Mutating a nanobody against the RimM PRC barrel domain

The target was the PRC barrel domain of ribosome maturation factor RimM from Exiguobacterium sp.

Target sequence: DEHEFYYHEIIGCEAVVDGEVIGVVDDIFETNGANDVWVIKRPGKSDALIPYIESVVQEIDVDAKRVVITPIPGM

Starting nanobody, numbered sequentially along the chain: QWQLVESGGGLVQAGGSLRLSCTASGFTFSKQIMGWYRQTAGNEREWVAFITSGGSWLYADSVKGRFTISRDNAKNTVYLQMNSLKPEDTAVYYCAAKHRRGEVHSWGQGTPVTVSS

Predicted structure:
């Protein structure tokens, strides 16, 4: 299919950085013509705001409810 | 029924400041991403800033360093502090509440801001 994933498939996935779960995708926000921003809820920490681009979102596994993220400094 | 009411707009000279407020009702305000958008005649609505339920924020490049978004969950209110205003900031400013798990927003009526040179 031409679209990659629906929001409902991504929301609820565990976000994994360097093999460790850092939180859960809570919502997705669209900005003007820029990449979507994934809002990651993290226990006891501020939300992480992750741009949906290939260099940051490395893998999406909706069956396993996991997404693999490589943070970019200054994001 | 989700309701959003903006206030604080008006006429101000370049270099001035305004603080916009948006009071929400009809939903669990503390769980929603809140945003500010603006629109000039003949153009599409432009995103300005958003603030997550947890208080994290992001700004459009055109307003970084000049505008500050904040929220007060106890008052169901989101704010936009606009400093160092320029004539190009002239627009109708809209408060928006993002519905979770989708792209649909609920919008206020808008509050006009005019920045004169």
């Amino acid at each position: 299919d031409e679209h990659e994933f629906y929001y409902h498939e991504i929301i609820g996935c565990e976000a994994v950085v360097d093999g460790e779960v850092i939180g859960v995708v809570d919502d997705i926000f669209e900005t003007n013509g820029a990449n979507d921003v994934w809002v990651i809820k993290r226990p006891g920490k501020s939300d992480a705001l992750i741009p949906y681009i290939e260099s940051v979102v490395q893998e999406i596994d909706v069956d396993a409810k996991r997404v693999v993220i490589t943070p970019i400094p200054g994001m | 029924q989700w309701q959003l009411v903006e206030s604080g707009g008006g006429l101000v000279q370049a270099g001035g400041s305004l603080r916009l407020s948006c009071t929400a009702s009809g939903f669990t305000f503390s769980k929603q991403i809140m945003g500010w958008y603006r629109q000039t005649a003949g153009n599409e609505r432009e995103w300005v800033a958003f603030i997550t339920s947890g208080g994290s924020w992001l700004y459009a490049d055109s307003v970084k360093g000049r505008f500050t978004i904040s929220r007060d969950n106890a008052k169901n209110t989101v704010y936009l502090q606009m400093n160092s205003l320029k004539p190009e900031d002239t627009a109708v400013y809209y408060c928006a509440a993002k519905h979770r798990r989708g792209e649909v927003h609920s919008w206020g009526q808008g509050t006009p801001v005019t920045v004169s040179s």

All structures and changes in binding were predicted by computation, and none was checked by experiment.

Step 1. The nanobody received asparagine in place of Ser56 in CDR2 and tyrosine in place of Arg100 in CDR3. Ser56 had hydrogen-bonded to the target's Asp47 backbone and rested against its Leu49, while Arg100 formed a salt bridge with its Asp26. The variant was a poorer predicted binder. It could not be placed reliably, though losing the salt bridge was a plausible cost.

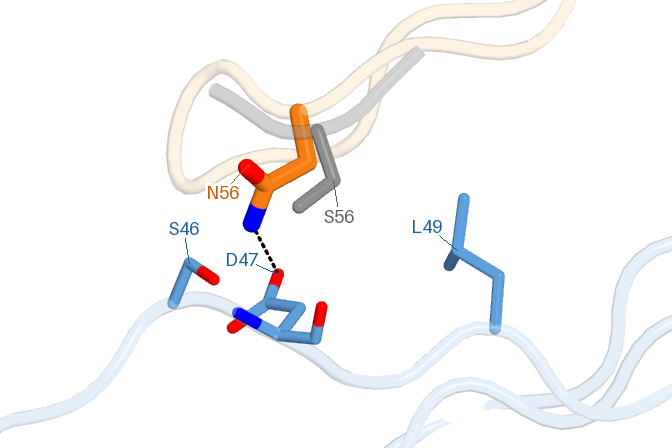
Asparagine in place of Ser56 near target Asp47 and Leu49, with the old side chain gray, the new one orange and target residues blue. Throughout, dashed lines are the polar contacts of just the one model drawn; the description keeps to bonds found in a majority of the models.

Step 2. Tryptophan went in place of Phe50 in CDR2, and tyrosine in place of Lys98 in CDR3. Phe50 had packed against target Phe29, Val37 and Leu49. Lys98 had paired with target Asp27, hydrogen-bonded to the Ile28 backbone and leaned on Phe29. This gave a poorer predicted binder with no dependable geometry. Crowding of the hydrophobic patch or loss of the charge could have been responsible.

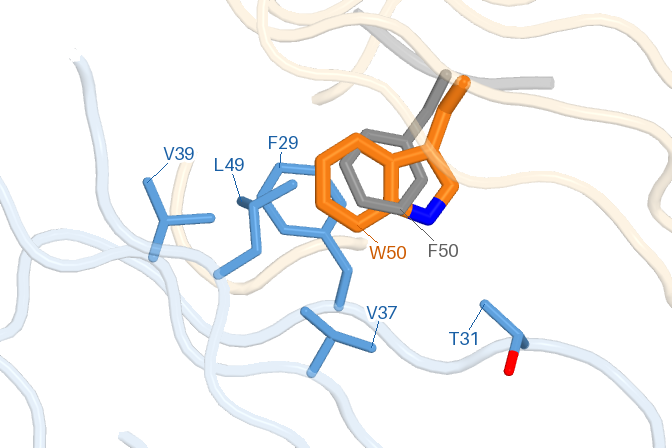
Tryptophan in place of Phe50, with target Phe29, Val37 and Leu49.

Step 3. CDR3 took lysine in place of Arg101, which lay against target Ile11. The variant was an equally good predicted binder, or nearly so, and the parent sequence was kept. Lysine also reached Ile11, suggesting that either long side chain could supply this contact.

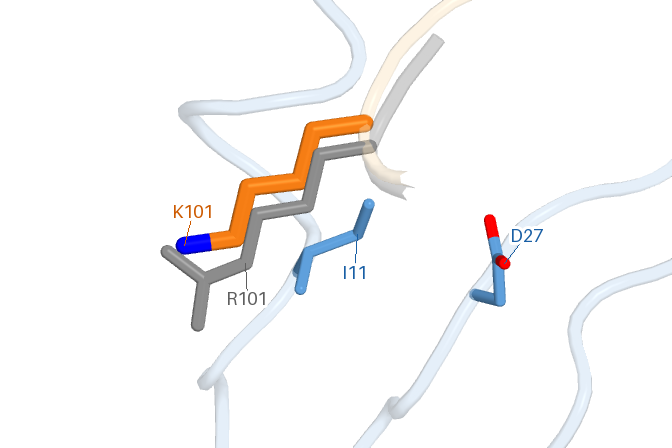
Lysine in place of Arg101, beside target Ile11 and Asp27.

Step 4. CDR2 received isoleucine in place of Gly54 and arginine in place of Ser56. The glycine backbone and the serine had both hydrogen-bonded to target Asp47. A poorer predicted binder resulted, and its contacts were uncertain. Larger side chains may have disturbed the loop's close approach to the target.

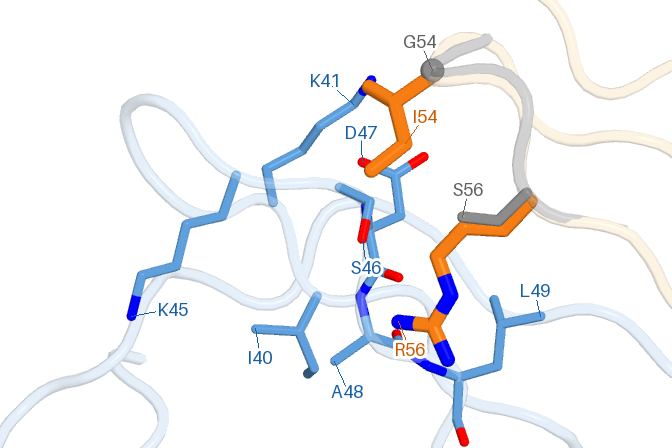
Isoleucine in place of Gly54 and arginine in place of Ser56, overlaid on the parent pose near target Lys41, Asp47 and Leu49.

Step 5. Arginine was put in place of Glu103, a CDR3 residue that touched target Tyr7 and sat near the similarly charged Glu30. This was a better predicted binder and became the parent sequence. Arg103 kept the Tyr7 contact and formed a salt bridge with Glu30, so the gain probably came from turning repulsion into attraction.

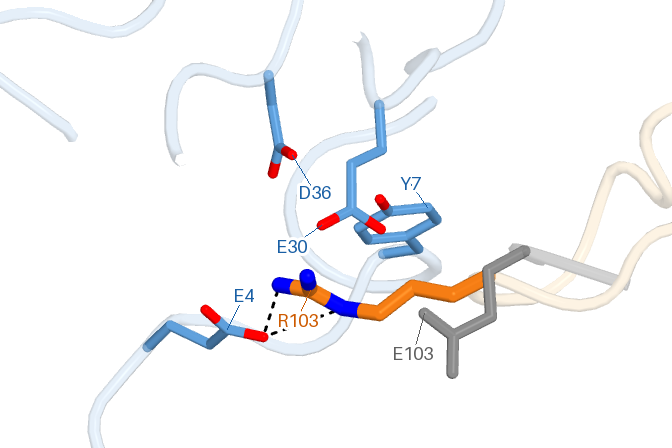
Arginine in place of Glu103, with target Tyr7 and Glu30.

Step 6. The mutations were isoleucine in place of Leu58 in CDR2 and tyrosine in place of Gly102 in CDR3. Leu58 had only grazed target Val37 and Leu49, as Gly102 had target Tyr7. The pair made a far poorer predicted binder. No reliable complex emerged, and the faint original contacts did not explain the drop.

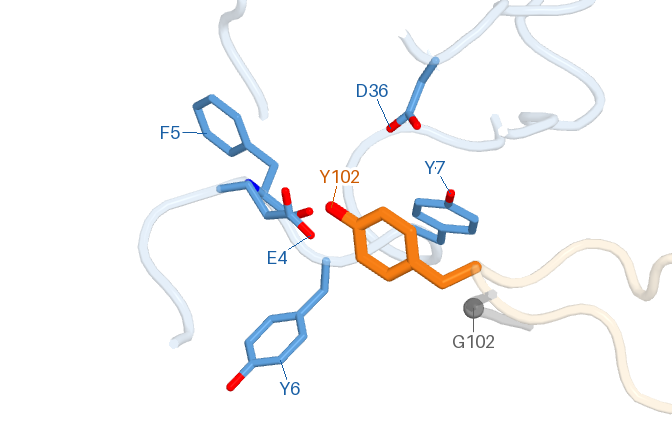
Tyrosine in place of Gly102, overlaid on the parent pose near target Tyr6 and Tyr7.

Step 7. Arginine went in place of Lys98, the nanobody's link to target Asp27, Ile28 and Phe29. Although the charge was preserved, the variant was a far poorer predicted binder, with no trustworthy pose. The site probably depended on lysine's shape, its compact amino group fitting where a broad guanidinium group could not.

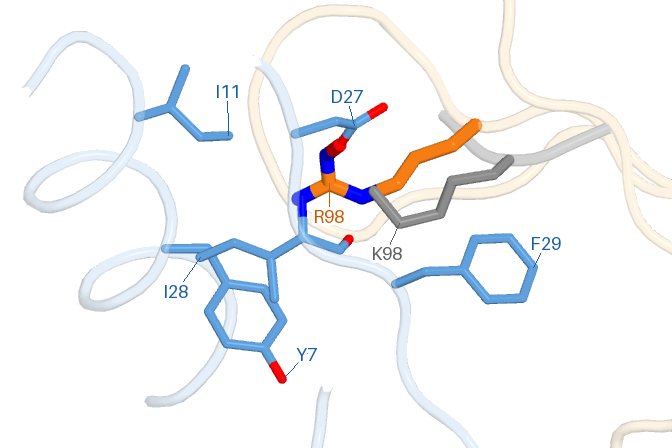
Arginine in place of Lys98, with target Asp27, Ile28 and Phe29.

Step 8. CDR3 took tyrosine in place of Lys98 and valine in place of His105. Lys98 had held target residues Asp27 to Phe29, while His105 merely brushed Phe29. The outcome was a far poorer predicted binder whose contacts could not be assigned. Given step 7, losing the lysine was the likelier cause, though this pair did not isolate it.

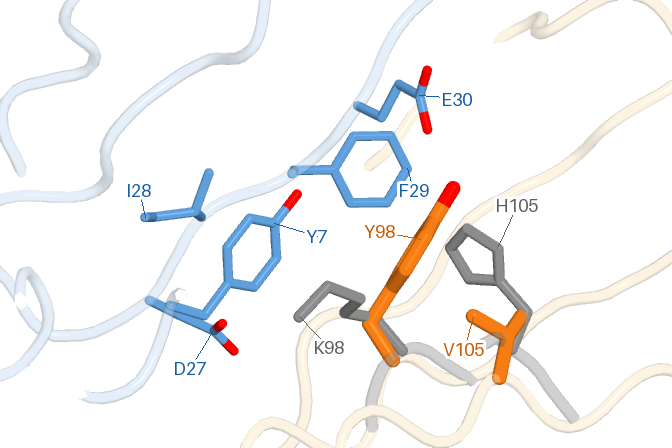
Tyrosine in place of Lys98 and valine in place of His105, overlaid on the parent pose near target Asp27, Phe29 and Glu30.

Step 9. Threonine in place of Ser53 was combined with alanine in place of Trp57, both in CDR2. Ser53 had hydrogen-bonded to target Lys41, and Trp57 scarcely reached target Leu49. The variant was a poorer predicted binder, of uncertain placement. The large tryptophan may have supported the loop's shape, but the two effects were not separated.

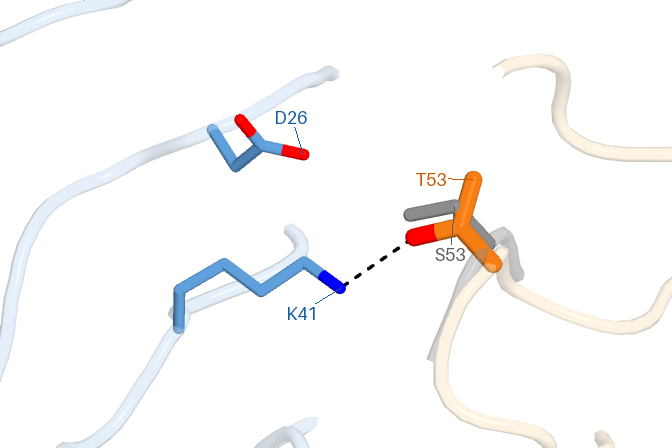
Threonine in place of Ser53, near target Asp26 and Lys41.

Step 10. CDR3 received tyrosine in place of Arg100 and isoleucine in place of Arg103. These arginines had formed salt bridges with target Asp26 and Glu30, respectively. A far poorer predicted binder followed, without a credible pose. Removing two positive charges opposite an acidic surface was the likely reason.

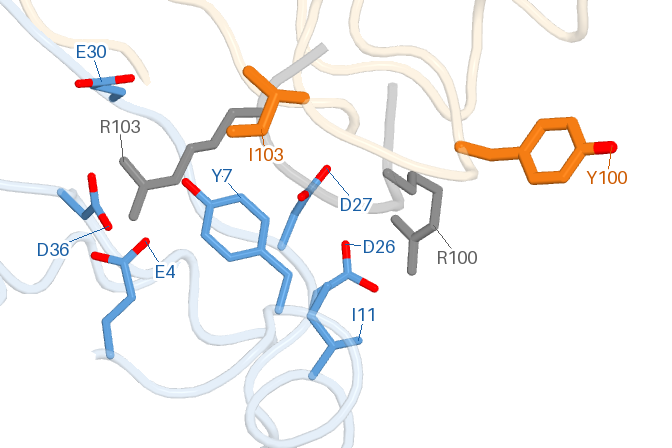
Tyrosine in place of Arg100 and isoleucine in place of Arg103, overlaid on the parent pose near target Tyr7, Asp26 and Glu30.

Step 11. Leucine went in place of Trp57 and tryptophan in place of Gly102, residues that had lightly touched target Leu49 and Tyr7, respectively. This produced a far poorer predicted binder with an unresolved interface. Lost support in CDR2, excess bulk in CDR3, or both might have accounted for it.

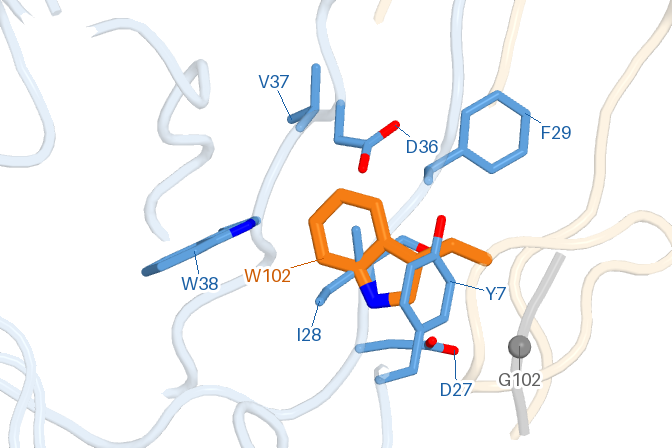
Tryptophan in place of Gly102, overlaid on the parent pose near target Tyr7, Asp27 and Phe29.

Step 12. The nanobody took arginine in place of Ser56, which contacted target Asp47 and Leu49, and asparagine in place of Arg103, which contacted target Tyr7 and Glu30. It was a poorer predicted binder. Arg56 kept serine's contacts and added target Ser46, but approached the target's positive Arg42. Asn103 hydrogen-bonded to Glu30 while giving up the salt bridge and Tyr7 packing. Either change in charge could have hurt.

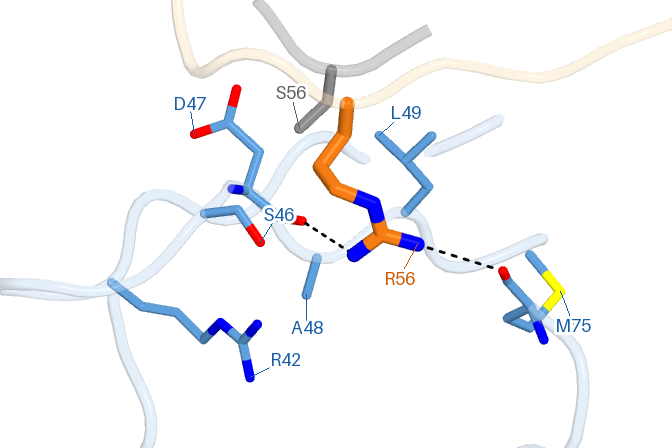
Arginine in place of Ser56, with target Arg42, Ser46, Asp47 and Leu49.

Step 13. Glutamate was placed in CDR2 in place of Thr52, which had packed against target Val39 and hydrogen-bonded to Asp47. This single mutation yielded a far poorer predicted binder. Its geometry was uncertain, but replacing a hydrogen-bond donor with a negative charge beside an aspartate probably caused repulsion.

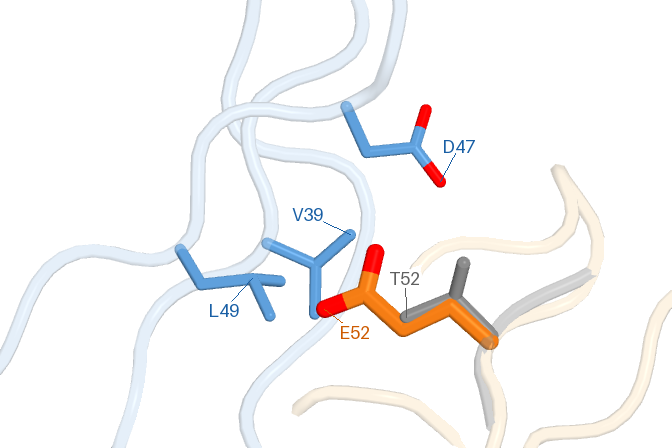
Glutamate in place of Thr52, overlaid on the parent pose near target Val39, Asp47 and Leu49.

Step 14. Isoleucine in place of Leu58, at the fringe of target Val37 and Leu49, was tried alone. The variant was a far poorer predicted binder and could not be placed with confidence. The contacts offered no explanation, although branching nearer the backbone might have strained CDR2. This mutation could thus have caused the loss in step 6 by itself.

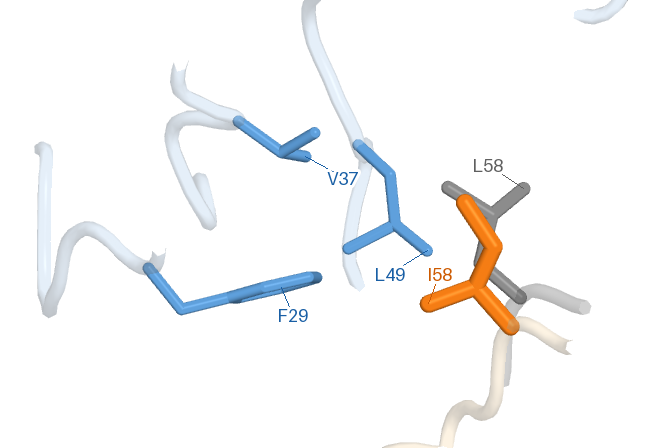
Isoleucine in place of Leu58, near target Phe29, Val37 and Leu49.

Step 15. CDR3 received serine in place of Gly102 and arginine in place of His105, which had skimmed target Tyr7 and Phe29, respectively. The result was a far better predicted binder, and both mutations entered the parent sequence. Arg105 formed a salt bridge with target Glu30 and hydrogen-bonded to its backbone, while Ser102 only grazed target Tyr7 and Asp27. The nanobody's Arg101 also gained a salt bridge with target Asp26 and a hydrogen bond to its backbone. These new bonds probably drove the gain, though neither mutation was tested alone.

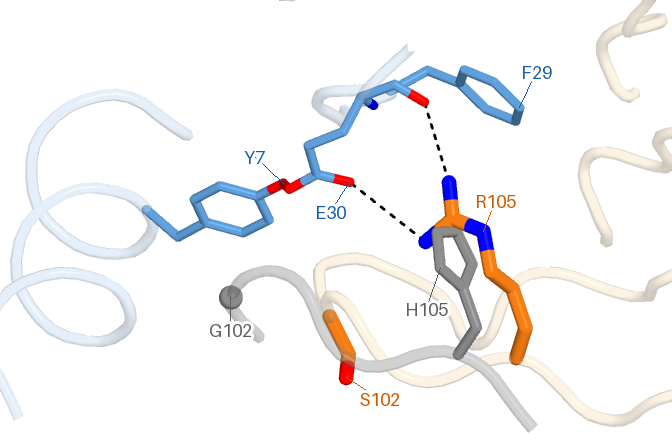
Serine in place of Gly102 and arginine in place of His105, with target Tyr7, Phe29 and Glu30.

Step 16. Threonine went in place of both Ser53, the partner of target Lys41, and Ser102, which brushed target Tyr7 and Asp27. This better predicted binder became the parent sequence. Thr53 kept the hydrogen bond, Thr102 added a faint contact with target Glu30, and the nanobody's Gly54 gained a backbone-to-backbone hydrogen bond with target Asp47. The threonines may have steadied the loops, and the result pointed to the loss of Trp57 as the likelier problem in step 9.

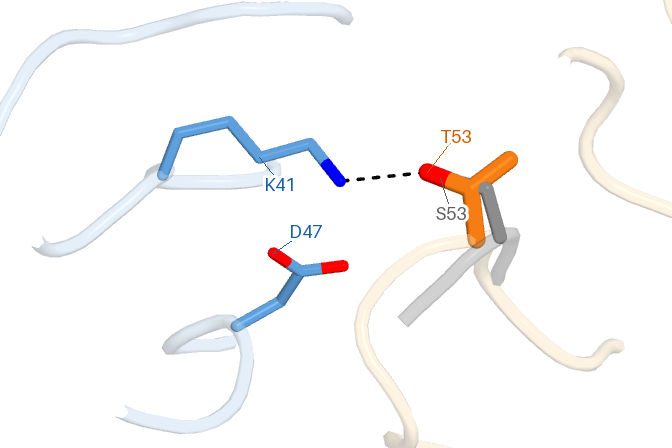
Threonine in place of Ser53, near target Lys41 and Asp47.

Step 17. Lysine was tried in place of Arg103, which packed against target Tyr7 and Glu30 and formed a salt bridge with the latter. It was a comparable predicted binder, so the parent sequence stayed. Lys103 kept the packing without the salt bridge, and framework Trp47 lost its packing on target Asn32. With Arg105 already paired to Glu30, a nearby positive charge may have been enough.

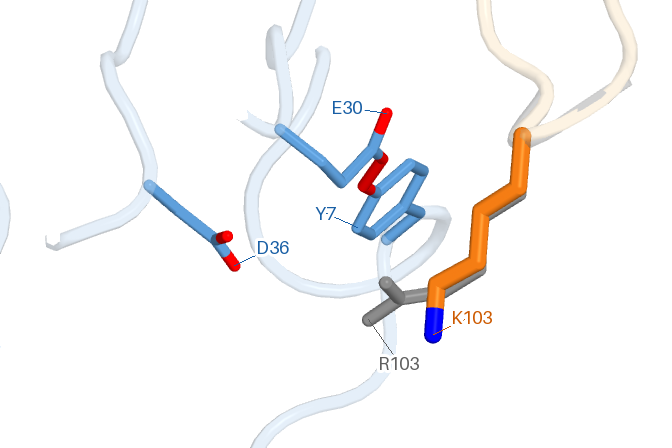
Lysine in place of Arg103, with target Tyr7, Glu30 and Asp36.

The best design came from step 16 and was a far better predicted binder than the start. It carried threonine in place of Ser53 and Gly102, and arginine in place of Glu103 and His105.

Final sequence: QWQLVESGGGLVQAGGSLRLSCTASGFTFSKQIMGWYRQTAGNEREWVAFITTGGSWLYADSVKGRFTISRDNAKNTVYLQMNSLKPEDTAVYYCAAKHRRTRVRSWGQGTPVTVSS

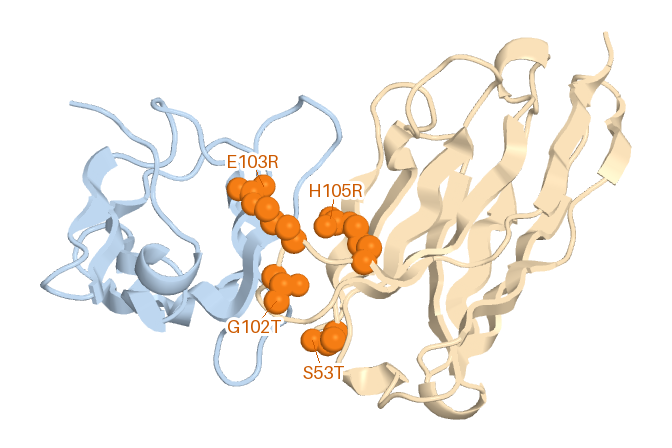
The final complex, with the target pale blue, the nanobody pale orange and side chains that differ from the start as orange spheres.

The predictions favored a positively charged CDR3 facing the target's acidic residues: Lys98 at Asp27, Arg100 and Arg101 at Asp26, and Arg103 and Arg105 at Glu30. Lysine served about as well as arginine when tried at positions 101 and 103, but every variant lacking Lys98 fared worse. The nanobody's hydrophobic Ile33, Trp47 and Phe50 covered target Phe29, and the backbones of framework Arg45 and Trp47 bonded to target Asn32. In CDR2, the models favored small hydrogen-bonding residues, with Thr52, Gly54 and Ser56 at target Asp47 and Thr53 at target Lys41.

They disfavored acidic residues at nanobody positions 52 and 103, and isoleucine in place of Leu58 despite that residue's slight contact. On the weaker evidence of paired mutations, they also argued for keeping Phe50 and Trp57 and avoiding bulky side chains at positions 54, 56 and 102.